# Fitting a minibinder to a Hint domain

A tyrosine on one of the target's strands marked this binding site, offering an aromatic ring among mostly small or nonpolar neighbors. The target was a Hedgehog/Intein (Hint) domain-containing protein from Pseudomonadota, and its partner was a 93-residue minibinder.

Target sequence: MTDRFASRHATLTSPAYDGFPITTSDAAPVLEVTRAIYVGVAGDLTTTFASGETVTFQNVAAGTILPIRISHVLATGTTADALVGLI

Starting binder: SNYSYLGFSEEEMKDLQEFGKTFDKIAKAVKRGEKSLEEALEEIMPELERLKKEGKGRQAFLGLLSIYSLIRKDPEKGEKLWRELLKAMFENQ

Predicted starting complex, target first:
Amino acid sequence: MTDRFASRHATLTSPAYDGFPITTSDAAPVLEVTRAIYVGVAGDLTTTFASGETVTFQNVAAGTILPIRISHVLATGTTADALVGLI
Amino acid sequence: SNYSYLGFSEEEMKDLQEFGKTFDKIAKAVKRGEKSLEEALEEIMPELERLKKEGKGRQAFLGLLSIYSLIRKDPEKGEKLWRELLKAMFENQ
């Protein structure tokens, strides 16, 4: 993605978040460990947390921001779509 | 409720939820073959433009990235549609 959308200074109190599109993968991690995920299309969401646990969230509603720190969004077990990782 | 978690206001959360409900219906119609990606983008564009005109840049940005996540799966049309969407949203300032 372009530097203009990814450019920000890390501050612990800043409300400005950077985001990136997520493509599900059973192998590849997301671009960066998230602080949250925005779900654009409702469905099941299977994620691996930064701690290593894999959990399926069932029937996540469209427009939901889940405040989870994940390293992977698995293609297997995920029917939600239009996913955005927030950092 | 978790107001301010991750720095999103209650209004921002509500706007993103409403955007998601609208886009979900449109995206599922595309998945069912009832609508083309082009038609879907034409239908969602007014919602993005409204957010932008109301000064809700964060919501508009997240909405754009959510759409990009979906359209980039189309290897033939996705990049072209993305460029046209960005042009429509940011062409005249």

Every structure was computed, and every outcome came from comparing predicted interfaces, not from measurement.

At the start, binder helix 1 lay against that tyrosine, target Y38, and nearby V41. Helix 3 covered target P21 and A82, while an N-terminal loop met target I65 and P67. Each variant was built on the running best, initially the starting binder.

## M13->L/F19->M/K28->H/S66->T

Binder M13 rested on target I65, F19 grazed target Y38, and K28 touched target V41. Binder S66 met target Y38 and hydrogen-bonded to the backbone of target A82. With these mutations in the sequence, predicted affinity was far lower. No reliable pose emerged. Branched threonine may have crowded position 66, but no mutation was isolated.

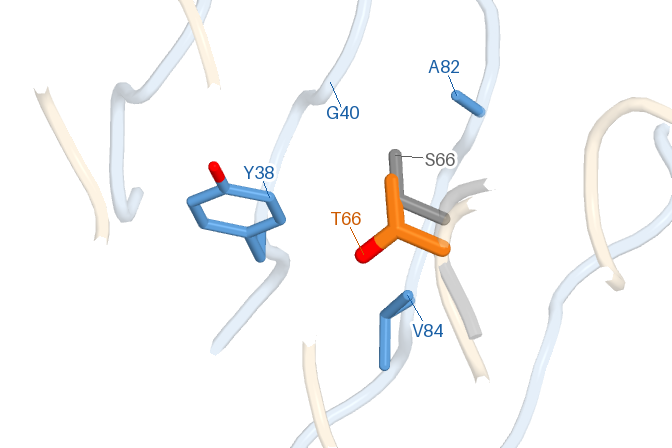
S66->T, with the old side chain gray, the new one orange, and target Y38, G40, A82 and V84 blue. Throughout, dashed lines are the polar contacts of just the one model drawn; the text goes by what most predictions agree on, which may be fewer bonds.

## F19->I/K28->I

Binder F19 had only brushed target Y38, while K28 leaned on target V41. Per the model, binding moved sharply downward from the running best. The binder could not be placed with confidence, so the contacts offered no explanation.

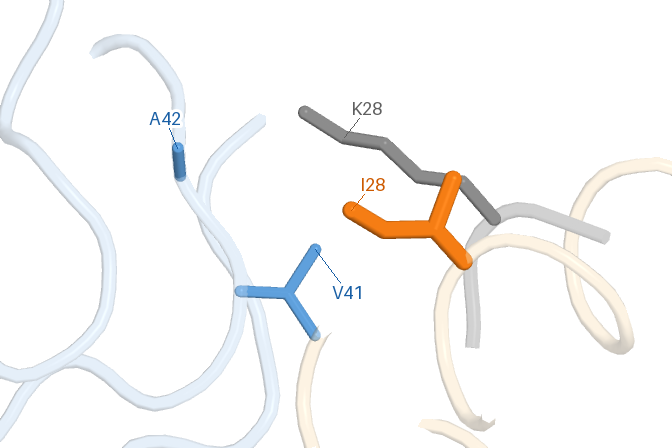
K28->I beside target V41 and A42, with the variant laid onto the earlier pose.

## G7->Y/F61->V/S69->E/R72->T

Binder G7 made a backbone hydrogen bond to target Y17, and F61 had no steady partner. Binder S69 hydrogen-bonded to the target backbone at I22 and L83, and R72 to target P21 and T23. Once mutated, the binder was expected to grip far more loosely than the running best. Its pose was uncertain. Glutamate cannot donate a hydrogen bond as serine does, and may have repelled target D81, though any of the mutations could have contributed.

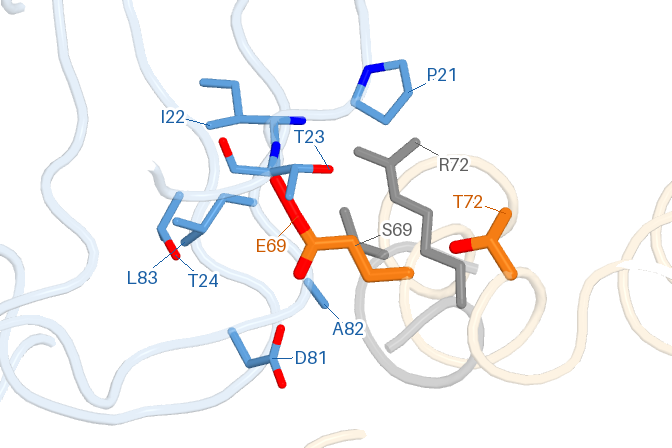
S69->E/R72->T near target P21, I22, T23, D81 and L83.

## S66->A

Binder S66 sat against target Y38, bonded to the backbone of target A82. By the model's reckoning, this variant was a stronger binder than the running best, and it was carried forward. Alanine kept the ring contact without the hydrogen bond, and binder F23 gained target G40. Burying a hydroxyl costs its bonds to water, and serine's bond may not have repaid that cost.

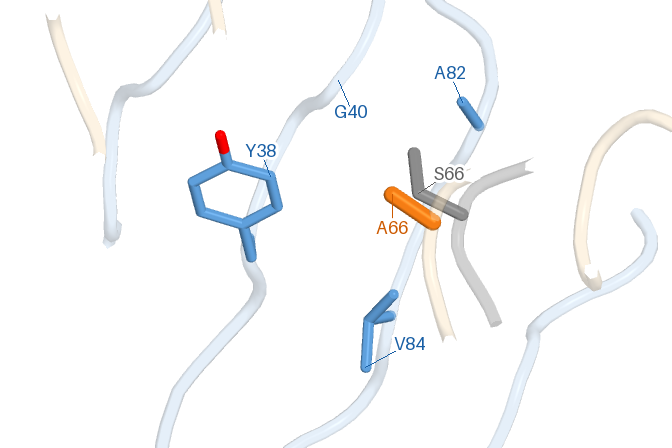
S66->A among target Y38, G40, A82 and V84.

## Q17->Y/R58->K

Binder Q17 skimmed target A62 and G63, while R58 lay on target Y17 and made a backbone hydrogen bond to it. With both mutations in place, predicted affinity was higher, and both were kept. The new binder Y17 covered target G63, K58 still touched target Y17, and binder Y5 gained a backbone hydrogen bond to target R35. Glycine leaves its backbone open to a flat ring, which plausibly helped, although the mutations were not separated.

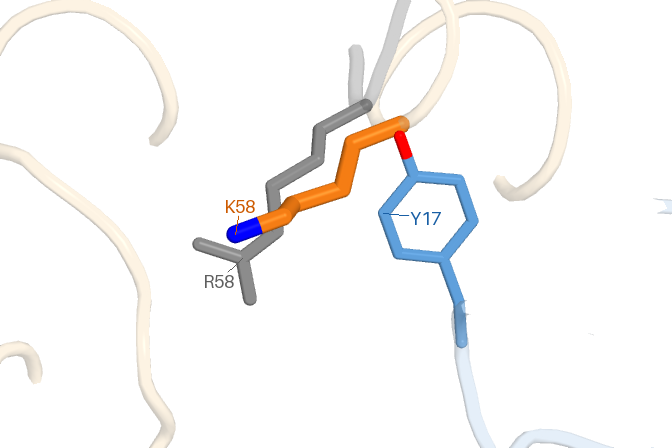
R58->K beside target Y17.

## Y3->W/Y17->L/S69->W/F90->Y

Binder Y3 grazed target I65, Y17 covered target G63, and F90 had no lasting contact. Binder S69 nestled against target P21 and A82. Modelled binding moved steeply downward relative to the running best, and no dependable pose remained. Tryptophan may have been too large for serine's niche, but the other mutations clouded that reading.

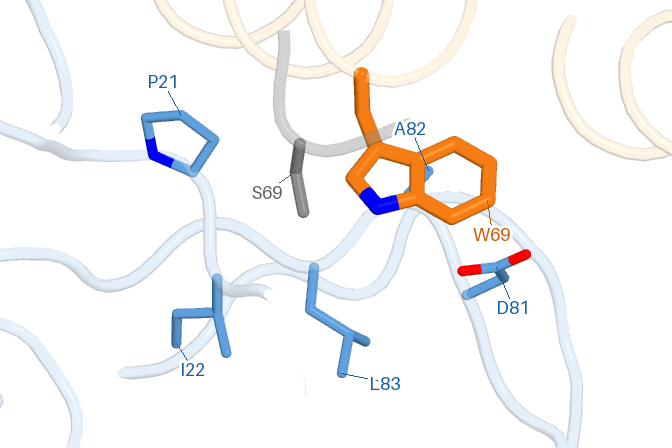
S69->W near target P21, I22, D81, A82 and L83.

## F23->I/A27->F/A66->S/Y68->Q

Binder F23 spanned target G40, V41 and A82, while A27 scarcely reached target V41. Binder A66 touched target Y38, and Y68 touched target P21. With these mutations made, the binder was predicted to grip more tightly than the running best. All were carried forward, including the return to serine at 66.

Binder I23 retained target G40 and V41, and F27 spread across target V41, D81 and A82. Binder S66 met target Y38 and A82, and Q68 stayed on target P21. Elsewhere, binder F61 gained target P15 and L65 gained target F20, while S69 traded its contacts with target P21, I22 and A82 for a hydrogen bond to target D81. Moving the ring one helical turn along may have let it bridge the target's loops better, but the credit belonged to the set.

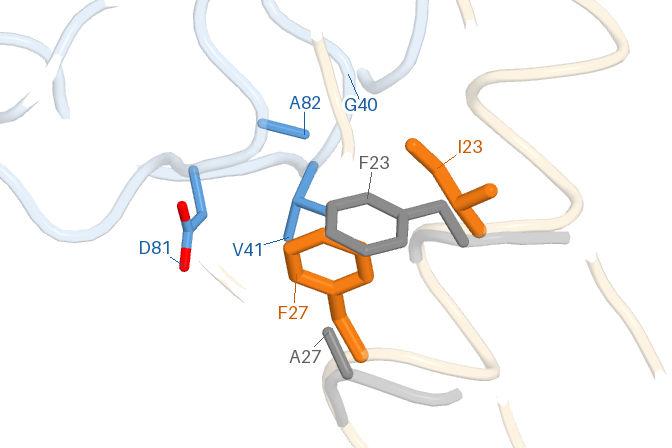
F23->I/A27->F against target G40, V41, D81 and A82.

## S66->V

The restored binder S66 touched target Y38 and A82. The model judged this variant a much weaker binder than the running best. Valine met target Y38 and V84, but binder L16 lost its packing against target Y38, I23 lost target V41, and F27 lost target A82. A branched side chain probably wedged apart a spot where alanine and serine fitted.

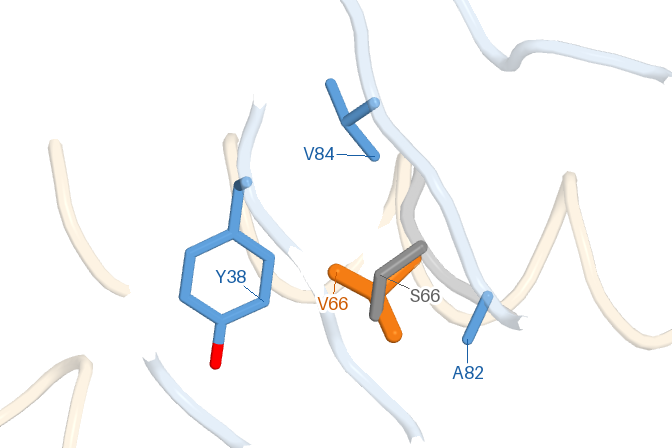
S66->V among target Y38, A82 and V84.

## L16->R/L64->F

Binder L16 pressed against target Y38 and hydrogen-bonded to it through the backbone; L64 had no steady contact. Once both mutations were present, computed affinity was far lower. The model found no convincing pose. Burying a charge beside the tyrosine was one possible cause, and extra bulk within the binder another.

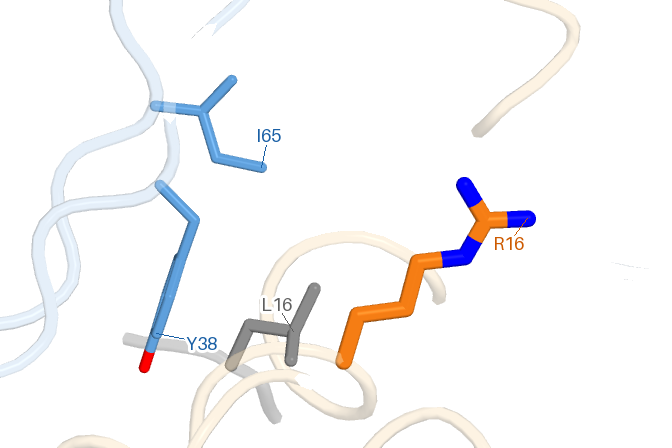
L16->R near target Y38 and I65, with the variant laid onto the earlier pose.

## M13->W/W82->M

Binder M13 now only grazed target I65, and W82 had no regular partner on the target. Per the model, binding fell far below that of the running best. W13 settled on target I65, but binder L6 lost target R35, and F27 lost target D81 and A82. Either the added bulk tilted helix 1 or removing W82 disturbed the fold, as far as could be guessed.

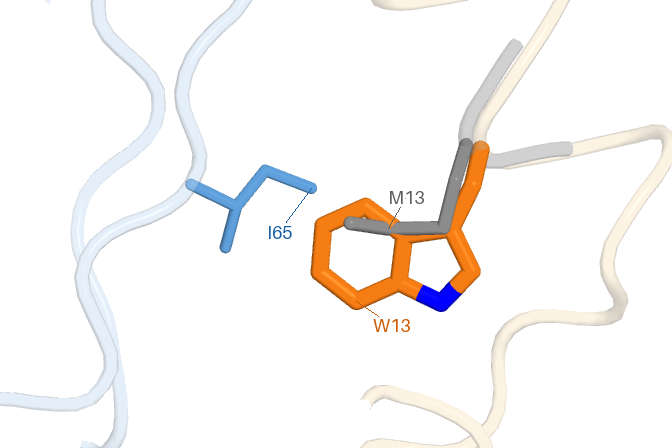
M13->W beside target I65.

## F27->L

Binder F27 bridged target V41, D81 and A82. With leucine there, the expected grip was much looser than that of the running best. L27 reached only target V41, the pose shifted, and binder I23 and F61 lost target V41 and P15, respectively. Hydrophobicity alone seemed insufficient; the position apparently needed the ring's reach.

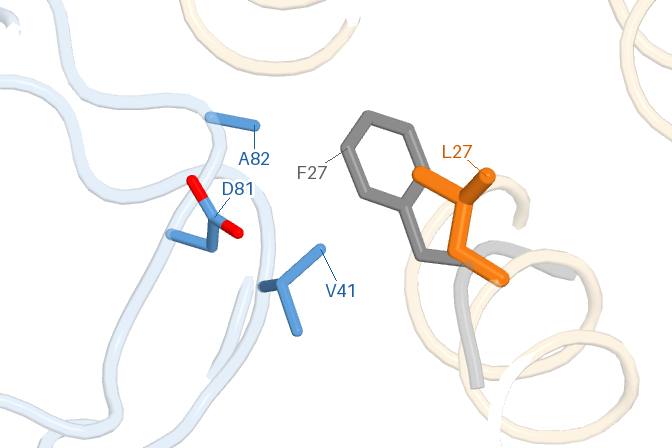
F27->L near target V41, D81 and A82.

## K58->D/M89->L/E91->N/N92->W

Binder K58 lay along target Y17 with a backbone hydrogen bond, while the other residues made no steady contact. By the model's reckoning, this variant bound far more weakly than the running best. In a shifted pose, D58 touched target L12 and bonded to its backbone, and binder I23 and F27 left target V41. Short, charged aspartate probably could not replace lysine's long chain against the ring, though it was not tested alone.

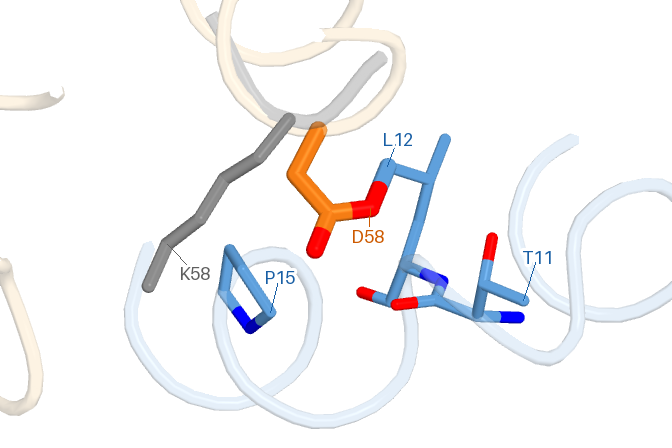
K58->D near target T11, L12 and P15, with the old binder laid onto the new pose.

## Y17->A

Binder Y17 covered target G63. With alanine in the sequence, predicted affinity was much lower. A17 hardly reached target A62 and G63, and binder F27 lost target V41, D81 and A82. This suggested that the tyrosine helped seat helix 1 well beyond its own contact.

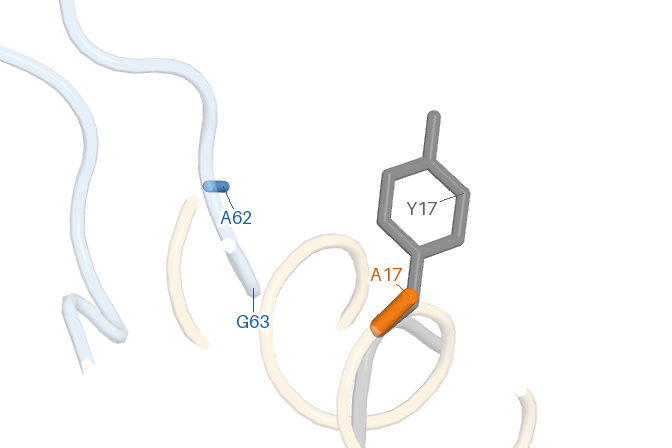
Binder Y17->A beside target A62 and G63.

## K58->H/F61->L/L62->F/L86->F

Binder K58 and F61 shared target Y17, and F61 also touched target P15. Binder L62 met target L86, while the binder's own L86 had no steady contact. Relative to the running best, modelled binding moved far downward. F62 spread over target D18, G19, V84 and L86, but H58 disengaged, L61 merely brushed target L12, and binder F27 lost its bridge. The broader patch at 62 apparently could not offset those losses.

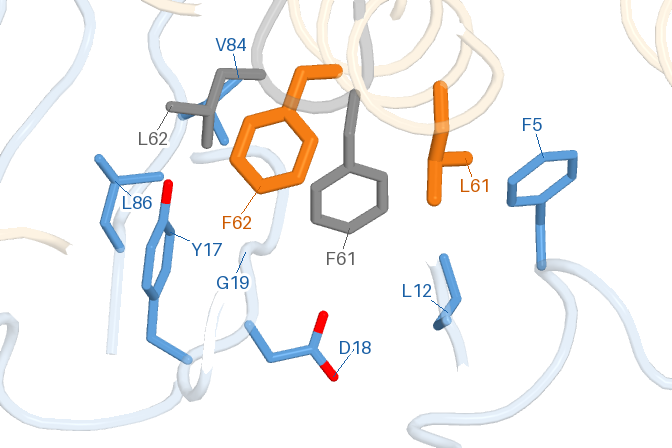
F61->L/L62->F near target L12, Y17, D18, G19, V84 and L86.

## M13->H

Binder M13 lay at the fringe of target I65. Once histidine replaced it, the binder was predicted to hold on far more loosely than the running best. H13 still grazed target I65, yet binder F27 lost target D81 and A82, and F61 lost target P15. The local contacts did not explain so large an effect.

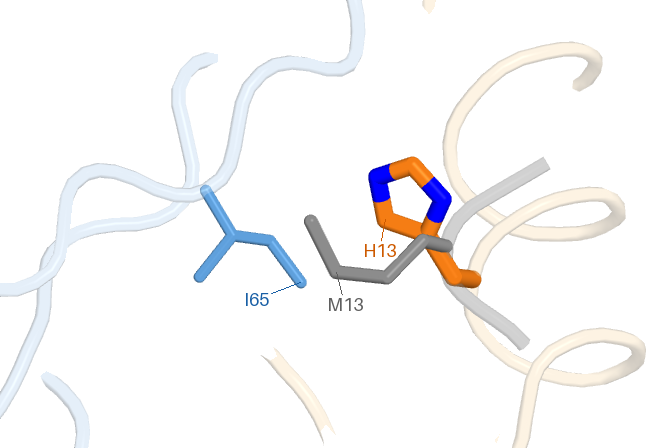
M13->H beside target I65.

## K28->M/K87->L/F90->N/E91->N

Binder K28 lightly touched target V41 and A42; the others had no consistent contact. The model rated this variant a far weaker binder than the running best. M28 lost touch with the target, N90 skimmed target L12, and the binder's F27 bridge disappeared. Why such peripheral mutations did this was unclear.

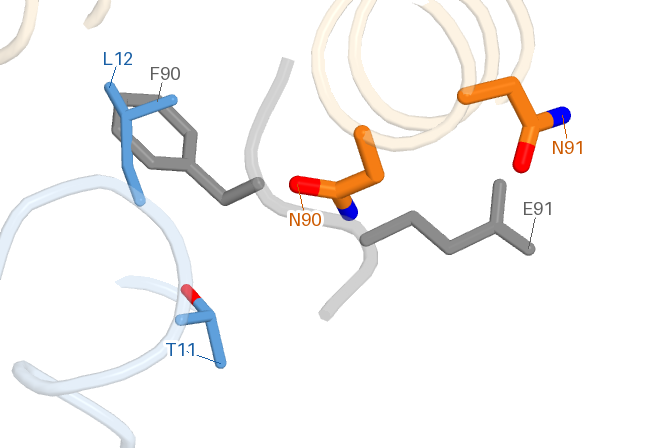
F90->N/E91->N near target T11 and L12, with the old binder laid onto the new pose.

## F61->V/Q93->N

Binder F61 rested on target P15 and Y17, and Q93 had no steady partner. With these mutations in place, predicted affinity was lower. Neither new residue held a contact, binder L62 lost target L86, and F27 lost target D81 and A82. Valine was probably too short to replace the ring, though the terminal mutation could not be excluded.

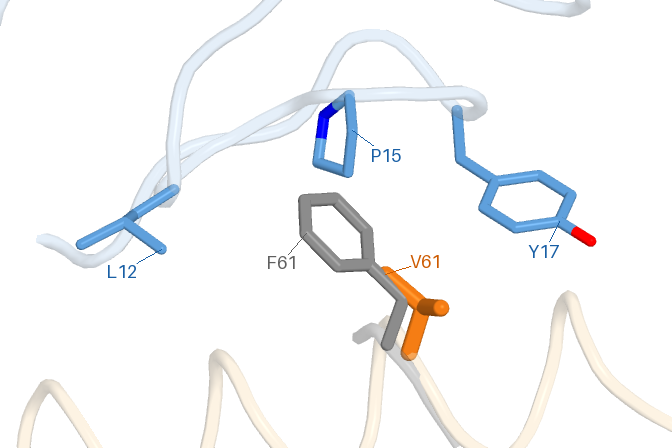
F61->V near target L12, P15 and Y17.

## The resulting design

The overall best came from the F23->I/A27->F/A66->S/Y68->Q variant. It differed from the start by Q17->Y/F23->I/A27->F/R58->K/Y68->Q, had a confidently modelled interface, and was predicted to bind far better.

Final binder: SNYSYLGFSEEEMKDLYEFGKTIDKIFKAVKRGEKSLEEALEEIMPELERLKKEGKGKQAFLGLLSIQSLIRKDPEKGEKLWRELLKAMFENQ

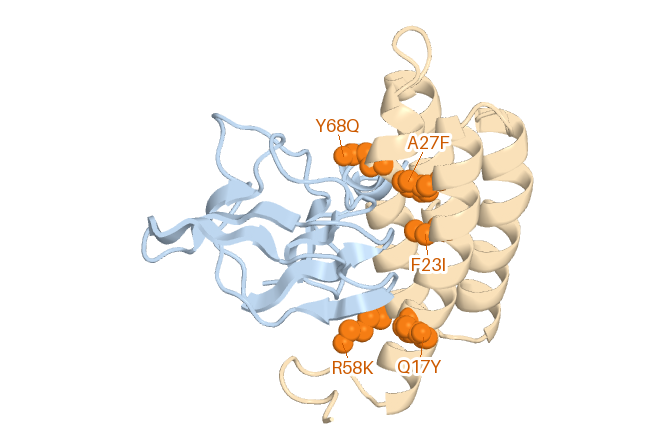
The final complex, with the target pale blue, the binder pale orange, and side chains that differ from the start as orange spheres.

## What the target wanted

On binder helix 1, the predictions favored aromatic rings at 17, over target G63, and at 27, across target V41, D81 and A82; single mutations supported both. Between them, nonpolar I23 covered target G40 and V41, while binder L16 held target Y38.

On helix 3, they favored a small side chain, alanine or serine, at 66 beside target Y38. Less directly, they favored a long side chain at 58 and a ring at 61 against target Y17, and a small polar one at 69, which joined the salt-bridging binder K73 at target D81.

The predictions argued against branching at 66, shrinking the rings at 17 or 27, and histidine at 13. Arginine at 16, aspartate at 58, and bulk or negative charge at 69 also looked unfavorable, though only in combinations. New contacts elsewhere never made up for losing the binder's F27 bridge.